Client: The target is a lumazine-binding protein from Oxalobacteraceae, possibly just one domain of it.

Target sequence: MGSEKLAVKDRQEILHIIDNYFQGIWEGDVAVLQSCFHPDTELFGEVRGQPYRKHLADYLDGVAARKSPQAAGEECRMRIVSIDVSHTVAMAKVSVPILGFNYVDYLSLVKLDEGWRIVSKVLSDVPA

Starting nanobody sequence: EVQLVESGGGLVQAGGSLRLSCVASGIDIELRMMAWYRQPPGNERDWVATIGLTWAAYADSVKGRFTVSRDNAKNTLYLQMNSLEPEDTATYYCWDSLEDIWGQGTLVTVSS

A model of the two together, with the target as the first chain:
Amino acid sequence: MGSEKLAVKDRQEILHIIDNYFQGIWEGDVAVLQSCFHPDTELFGEVRGQPYRKHLADYLDGVAARKSPQAAGEECRMRIVSIDVSHTVAMAKVSVPILGFNYVDYLSLVKLDEGWRIVSKVLSDVPA
Amino acid sequence: EVQLVESGGGLVQAGGSLRLSCVASGIDIELRMMAWYRQPPGNERDWVATIGLTWAAYADSVKGRFTVSRDNAKNTLYLQMNSLEPEDTATYYCWDSLEDIWGQGTLVTVSS
């Protein structure tokens, strides 16, 4: 298998991970979301002027405790802004406008034995 | 050049059905998040449905009546519209999220 075919396969796998990430957010599906992440994932950023820091488990608890965008009757406007893949590491920038917030997430991914996983989420609520 | 072209609109009586098509060129729709929007006469563009790789989402107003799907071999996105109501009258647009591009639209008119 040539290096071009491996790069195409890696990009396709990352797109599936991000698709599951969006589905998990929109539906509030913690199991789907958890499947996208390495268990030791950390979240850093800023939301409405306040520092934001969470371990993955705390983030997932928050998702479980809130009304999902689907249940709130929201428009599904999430999208991938860009994906950059280098060998066994990648970065995806995504737009996640949900629940009155206009999130931009920078997702770092690594290729593990079990496949690609998100290992870091850096985010901000960007004014509309 | 990436282009999206909608078709399948027309005049239909309330309770009827239509299937809209959105043919893509310059992109491969298989691995893309895409959507249908509609613009009722004199109003802003409203979200109708989104299709991901393995899931789909619908506006509450069309849930249970409309189905979004894709045919990768034809590079075509579909919107199956059943149980049409006069308030479904609009120009329907398809949208590709990655390139952030729109088609030119297809008019659907639902008569009472």

Consultant: All structures and changes in binding here are computed, not measured.

Client: Numbering sequentially along each chain, the first trial changes the binder's Asp28 in CDR1 and Ala56 in CDR2, neither in steady contact with the target. Briefly: D28S with A56K, and binding?

Consultant: They impair it, the predictions say. Neither new residue makes steady contact, though the binder's Trp47 gains a hydrogen bond to the backbone of target Cys76. The contacts don't explain the loss.

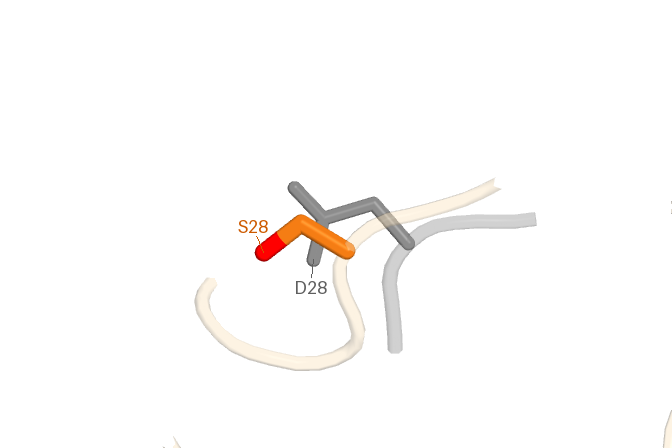
D28S, with no target residue near enough to draw; close-ups show old side chains in gray, new ones in orange and target residues in blue. These views use one predicted model apiece and draw its polar contacts as dashes; a bond that most other predictions lack is treated as absent in the text.

Client: In CDR2, Thr50 rests on target Cys76 and hydrogen-bonds to its backbone. Leu53 lies against target His16 and Asp19, with a backbone hydrogen bond to the latter. How would T50I with L53Y change the interaction?

Consultant: They would be expected to weaken it greatly, and no reliable binding pose emerges. Isoleucine lacks threonine's hydroxyl and tyrosine may crowd the target helix, but either could be responsible.

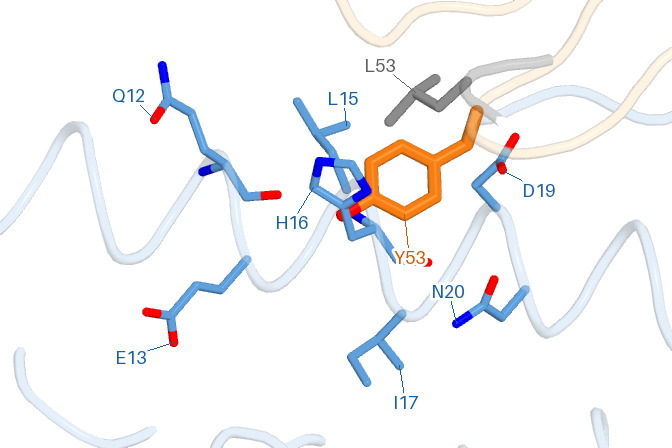
L53Y laid onto the earlier design's pose, near target Gln12, Leu15, His16 and Asp19.

Client: Leu53's neighbour Thr54 also hydrogen-bonds to target Asp19 through its backbone. Can you tell me how binding shifts, if at all, with L53N and T54R?

Consultant: Predicted binding hardly shifts. Both new residues hydrogen-bond to target His16, and only position 53 keeps its bond to Asp19. The new polar contacts may simply offset what is lost.

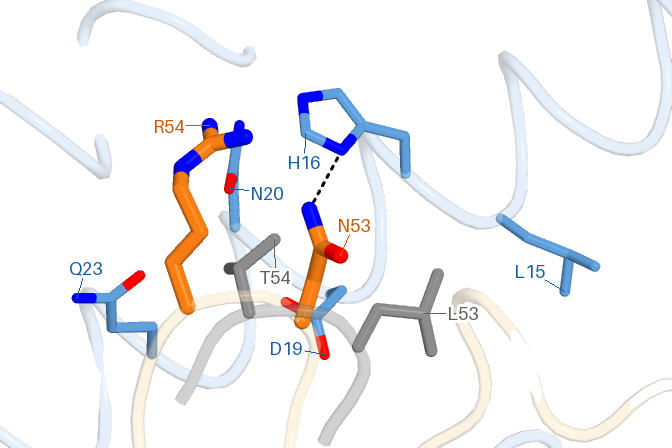
L53N and T54R beside target His16, Asp19 and Gln23.

Client: Also in CDR2, Trp55 hydrogen-bonds to target Asp19 and nestles against Phe22, Gln23, Trp26 and Cys76. The binder's Ala57 touches that same Trp26. What do W55H and A57V do to binding?

Consultant: They impair it severely in the prediction, leaving no trustworthy pose. Histidine probably covers too little of this largely hydrophobic patch, although valine's added bulk could also matter.

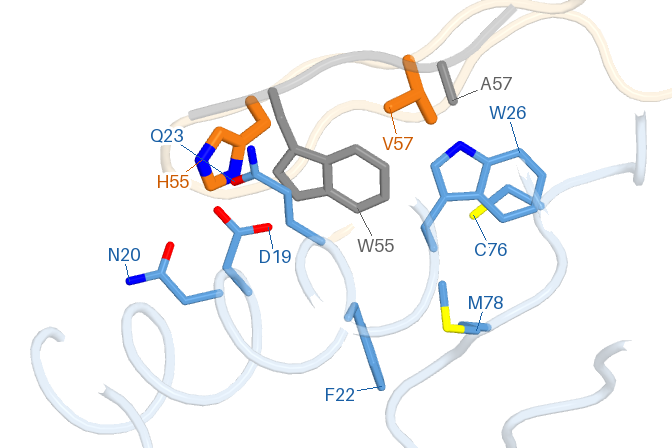
W55H and A57V with target Asp19, Phe22, Gln23, Trp26 and Cys76.

Client: Ser97 in CDR3 leans on target Arg79 and hydrogen-bonds to it through its own backbone. How would S97E change the interaction?

Consultant: It likely wouldn't change it, going by the predictions. Glu97 keeps both contacts and adds a hydrogen bond to the backbone of target Ile80, while the binder's Trp95 loses its contact with Arg79. Gain and loss may cancel.

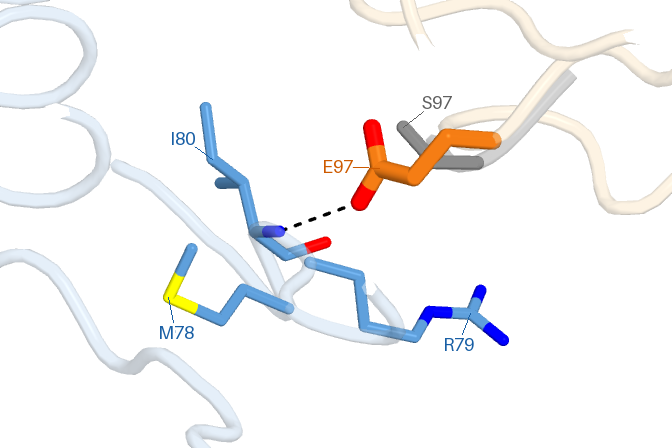
S97E beside target Met78, Arg79 and Ile80.

Client: Back to Trp55, on the patch around target Phe22 and Trp26. How does binding shift, if at all, with W55I alone?

Consultant: Predicted binding shifts sharply downward, with no dependable pose. Hydrophobicity alone seems insufficient: isoleucine offers neither the broad ring nor an NH to donate to target Asp19.

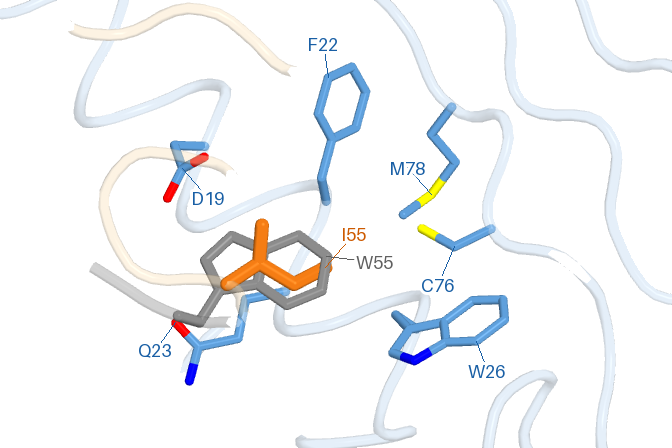
W55I among target Asp19, Phe22, Gln23 and Trp26.

Client: Met33 in CDR1 sits against target Phe22 and Met78. Briefly: M33K and binding?

Consultant: It impairs predicted binding. Lys33 still touches Phe22, but trades its packing on Met78 for a hydrogen bond to that residue's backbone. Placing a charge among nonpolar side chains probably costs more than the bond returns.

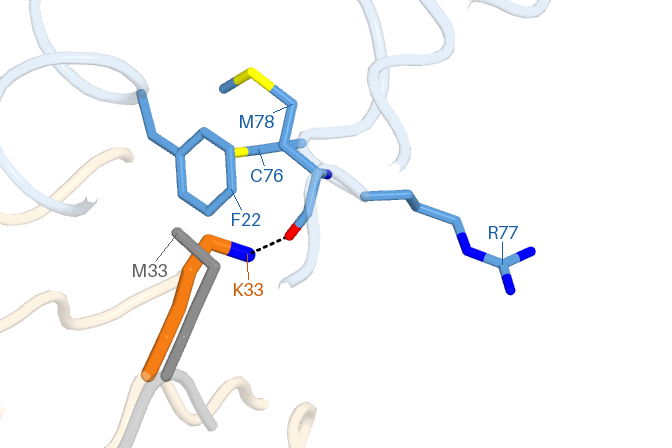
M33K near target Phe22 and Met78.

Client: The binder's Ala56 has no steady partner, and Ala57 meets target Trp26. How would A56I with A57S change the interaction?

Consultant: They would weaken it greatly, by the predictions. Ile56 makes no steady contact, Ser57 still meets Trp26, and the binder's Tyr37 gains a hydrogen bond to the backbone of target Cys76. Nothing there accounts for so large a drop.

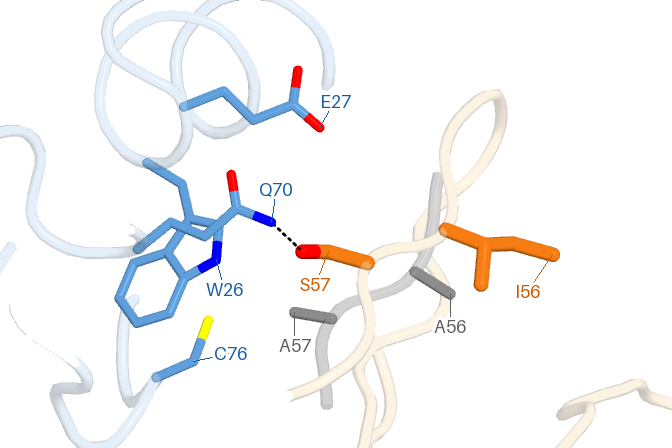
A56I and A57S near target Trp26, Glu27 and Cys76.

Client: The best design so far is still the original. Its Leu31 in CDR1 touches target Gln12, and Asp100 in CDR3 grazes target Arg79. How does binding shift with L31F and D100N?

Consultant: It shifts upward in the prediction, so both substitutions are carried forward. Phe31 stays on Gln12, and Asn100 now packs against Arg79. A broader ring or that closer fit might help, but the trial can't separate them.

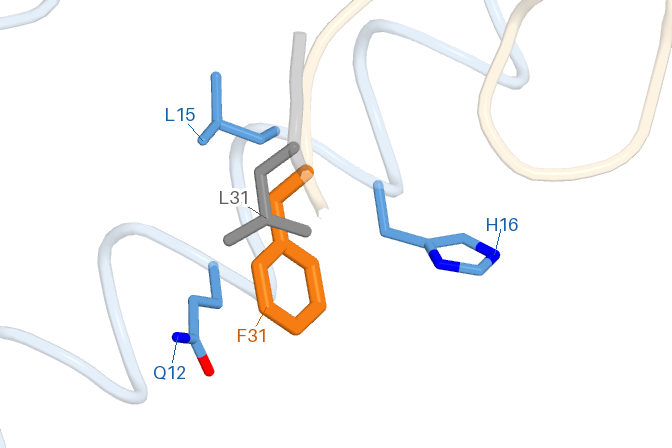
L31F beside target Gln12, Leu15 and His16.

Client: In this design, Thr54 only brushes target His16, Asp19, Asn20 and Gln23, while Leu98 in CDR3 rests on target Ile80. What do T54S and L98T do to binding?

Consultant: They impair it, as modelled. Ser54 brushes the same residues except His16, and Thr98 scarcely reaches Ile80. The binder's Asp46 is no longer close to the like-charged target Glu75, but lost nonpolar contact at 98 may outweigh that relief.

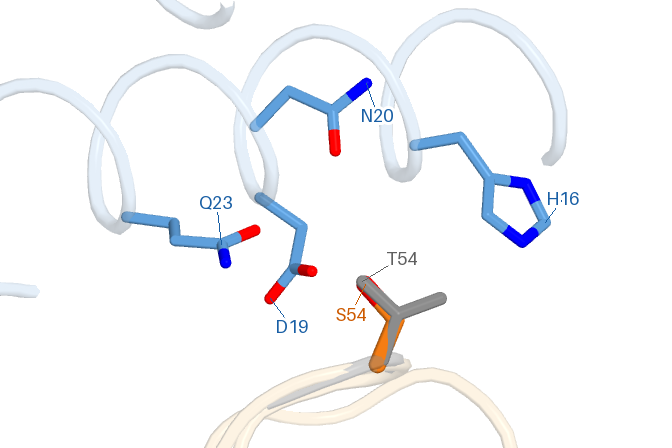
T54S near target His16, Asp19, Asn20 and Gln23.

Client: With Phe31 on target Gln12 and Leu98 on target Ile80, how would F31L with L98I change the interaction?

Consultant: They would be expected to weaken it. Leu31 touches target Gln12 and Leu15, Ile98 only skims target Arg79 and Ile80, and the binder's Thr50 regains its hydrogen bond to the backbone of target Cys76. Losing the ring or fitting less closely at 98 could explain the decline.

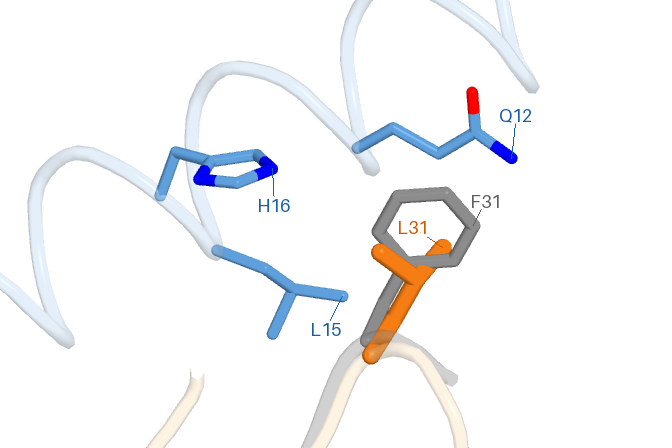
F31L beside target Gln12, Leu15 and His16.

Client: Ala56 still makes no steady contact. How does binding shift, if at all, with A56T?

Consultant: Predicted binding shifts upward, and Thr56 joins the best design so far. It makes no steady contact either, though the binder's Leu98 now reaches target Leu15. The benefit is presumably indirect, and the contacts don't show why threonine differs from the lysine and isoleucine tried in pairs.

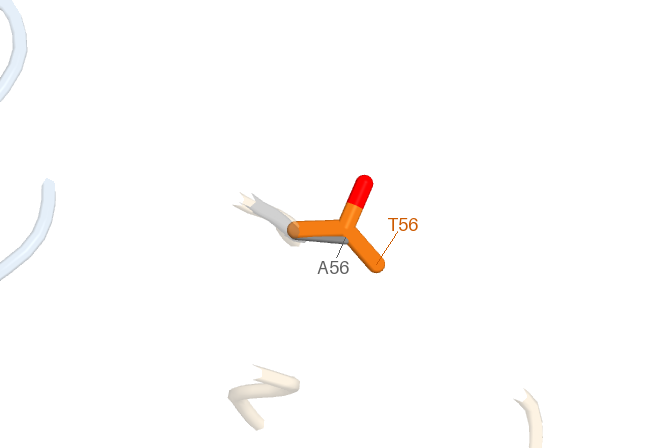
A56T, with no target residue near enough to draw.

Client: Thr54 now hydrogen-bonds to target Gln23, and Leu98 contacts target Leu15 and Ile80. Briefly: T54N with L98V, and binding?

Consultant: They improve predicted binding, and both are kept. Asn54 only grazes target His16, Asp19 and Gln23. Val98 keeps Leu15 but gives up packing on Ile80, whose backbone now hydrogen-bonds to that of the binder's Ser97. Valine may let CDR3 settle against the target strand, though Asn54 could contribute too.

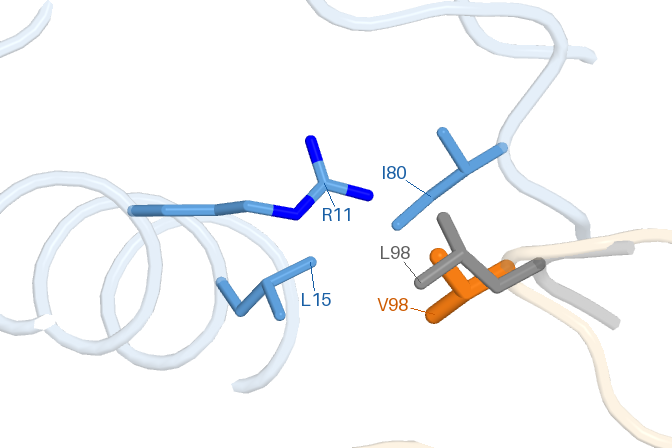
L98V with target Arg11, Leu15 and Ile80.

Client: Met33 lies against target Phe22 and Met78, and Thr50 against target Cys76. How would M33Y with T50R change the interaction?

Consultant: They would weaken it greatly in the prediction. Tyr33 hydrogen-bonds to target Asp19 and contacts Phe22 and Ile80. Arg50 stays on target Cys76 and bonds to its backbone and that of Met78. Other contacts rearrange: the binder's Arg45 loses a backbone hydrogen bond to target Arg77, and Ser97 stops packing on target Arg79. The larger side chains may strain the fit despite their new bonds.

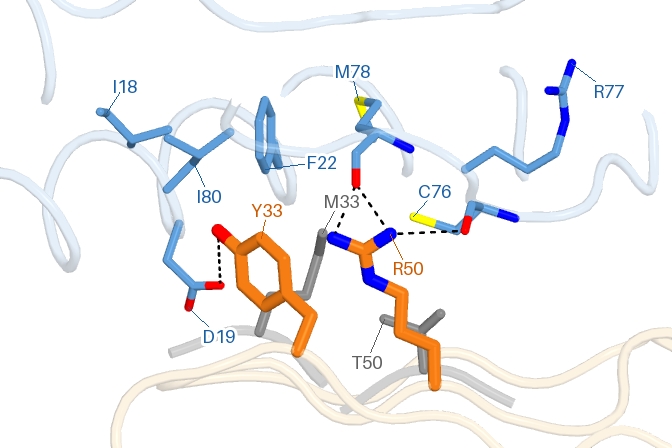
M33Y and T50R among target Asp19, Phe22, Cys76, Met78 and Ile80.

Client: Taking Thr50 alone, against target Cys76, how does binding shift with T50K?

Consultant: It shifts far downward, as computed. Lys50 makes the same contacts as arginine did, and the binder's Arg45 and Ser97 suffer the same losses. A long, positive side chain here seems enough to disturb the fit along the target loop.

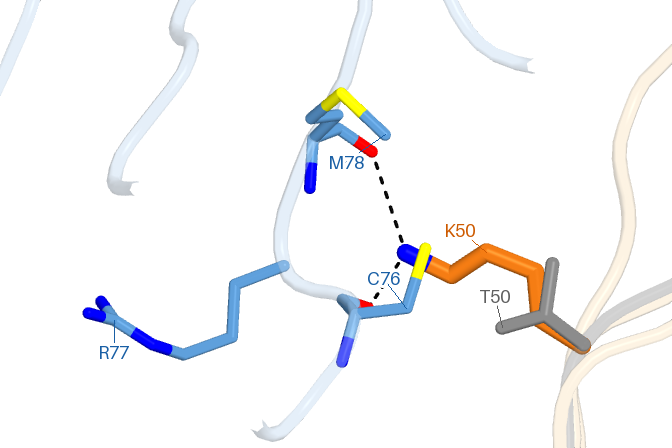
T50K beside target Cys76, Arg77 and Met78.

Client: Leu53 lies on target His16 and Asp19, while Ser97 leans on target Arg79 and pairs backbones with Ile80. What do L53F and S97I do to binding?

Consultant: They impair predicted binding severely, and the pose moves. Phe53 keeps His16 and the backbone bond to Asp19, but no longer packs on Asp19. Ile97 keeps Arg79 but loses the Ile80 bond. The binder's Arg45 and Trp47 also lose contact with target Arg77 and Trp26, respectively. Either substitution might push the binder out of place.

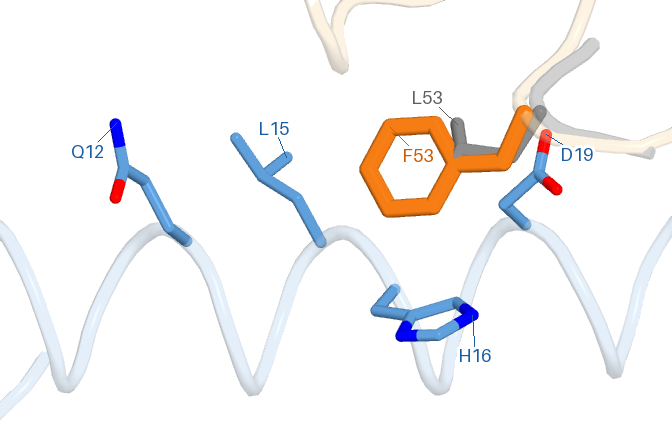
L53F near target Gln12, Leu15, His16 and Asp19.

Client: Thr50 still touches target Cys76, and Trp55 spans the patch around target Phe22 and Trp26. How would T50A with W55T change the interaction?

Consultant: They would be expected to weaken it drastically, and no credible pose remains. Given the W55I result, losing the tryptophan could suffice, so alanine's part is unclear.

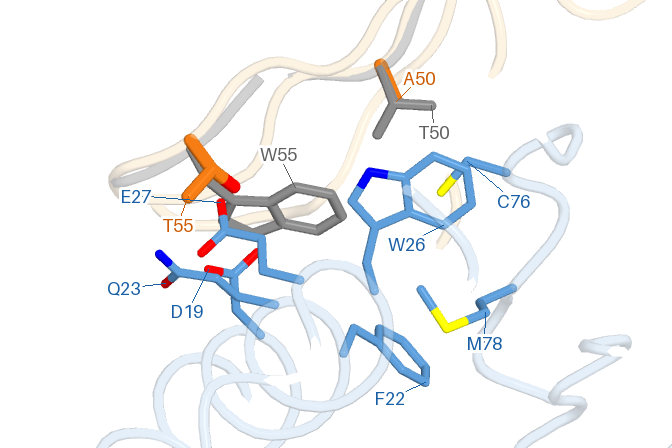
T50A and W55T laid onto the earlier design's pose, near target Asp19, Phe22, Trp26 and Cys76.

Client: Which design is best overall?

Consultant: The one carrying L31F, T54N, A56T, L98V and D100N. It is predicted to bind far better than the original, with a confidently modelled interface.

Final sequence: EVQLVESGGGLVQAGGSLRLSCVASGIDIEFRMMAWYRQPPGNERDWVATIGLNWTAYADSVKGRFTVSRDNAKNTLYLQMNSLEPEDTATYYCWDSVENIWGQGTLVTVSS

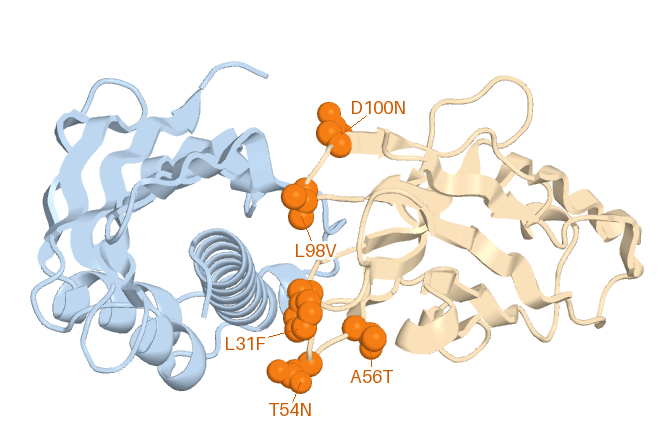
The final complex, with the target pale blue, the binder pale orange and side chains that differ from the start as orange spheres.

Client: What does this target want from a binder?

Consultant: The predictions favor a large aromatic hydrogen-bond donor, Trp55, reaching target Asp19, Phe22 and Trp26. Around it they favor nonpolar Met33 against target Phe22 and Met78, compact Thr50 on target Cys76, and small Ala57 on target Trp26. Leu53 suits the target helix, though asparagine was tolerated there alongside Arg54. Framework Trp47 covers target Trp26, Glu75 and Cys76.

In CDR3, the binder's Trp95, Ser97 and Asn100 gather on target Arg79, Ser97 pairs backbones with target Ile80, Val98 meets target Leu15, and Glu99 forms a salt bridge with target Arg11. Thr56 helps without steady contact, while Phe31, Asn54, Val98 and Asn100 are supported only in pairs.

The predictions argue against shrinking Trp55 or putting lysine at 33 or 50. Less certainly, since they came with other substitutions, they disfavor arginine at 50, aromatic rings at 53 and replacements for Ala57. Extra hydrogen bonds appear to be worth little when they cost close packing.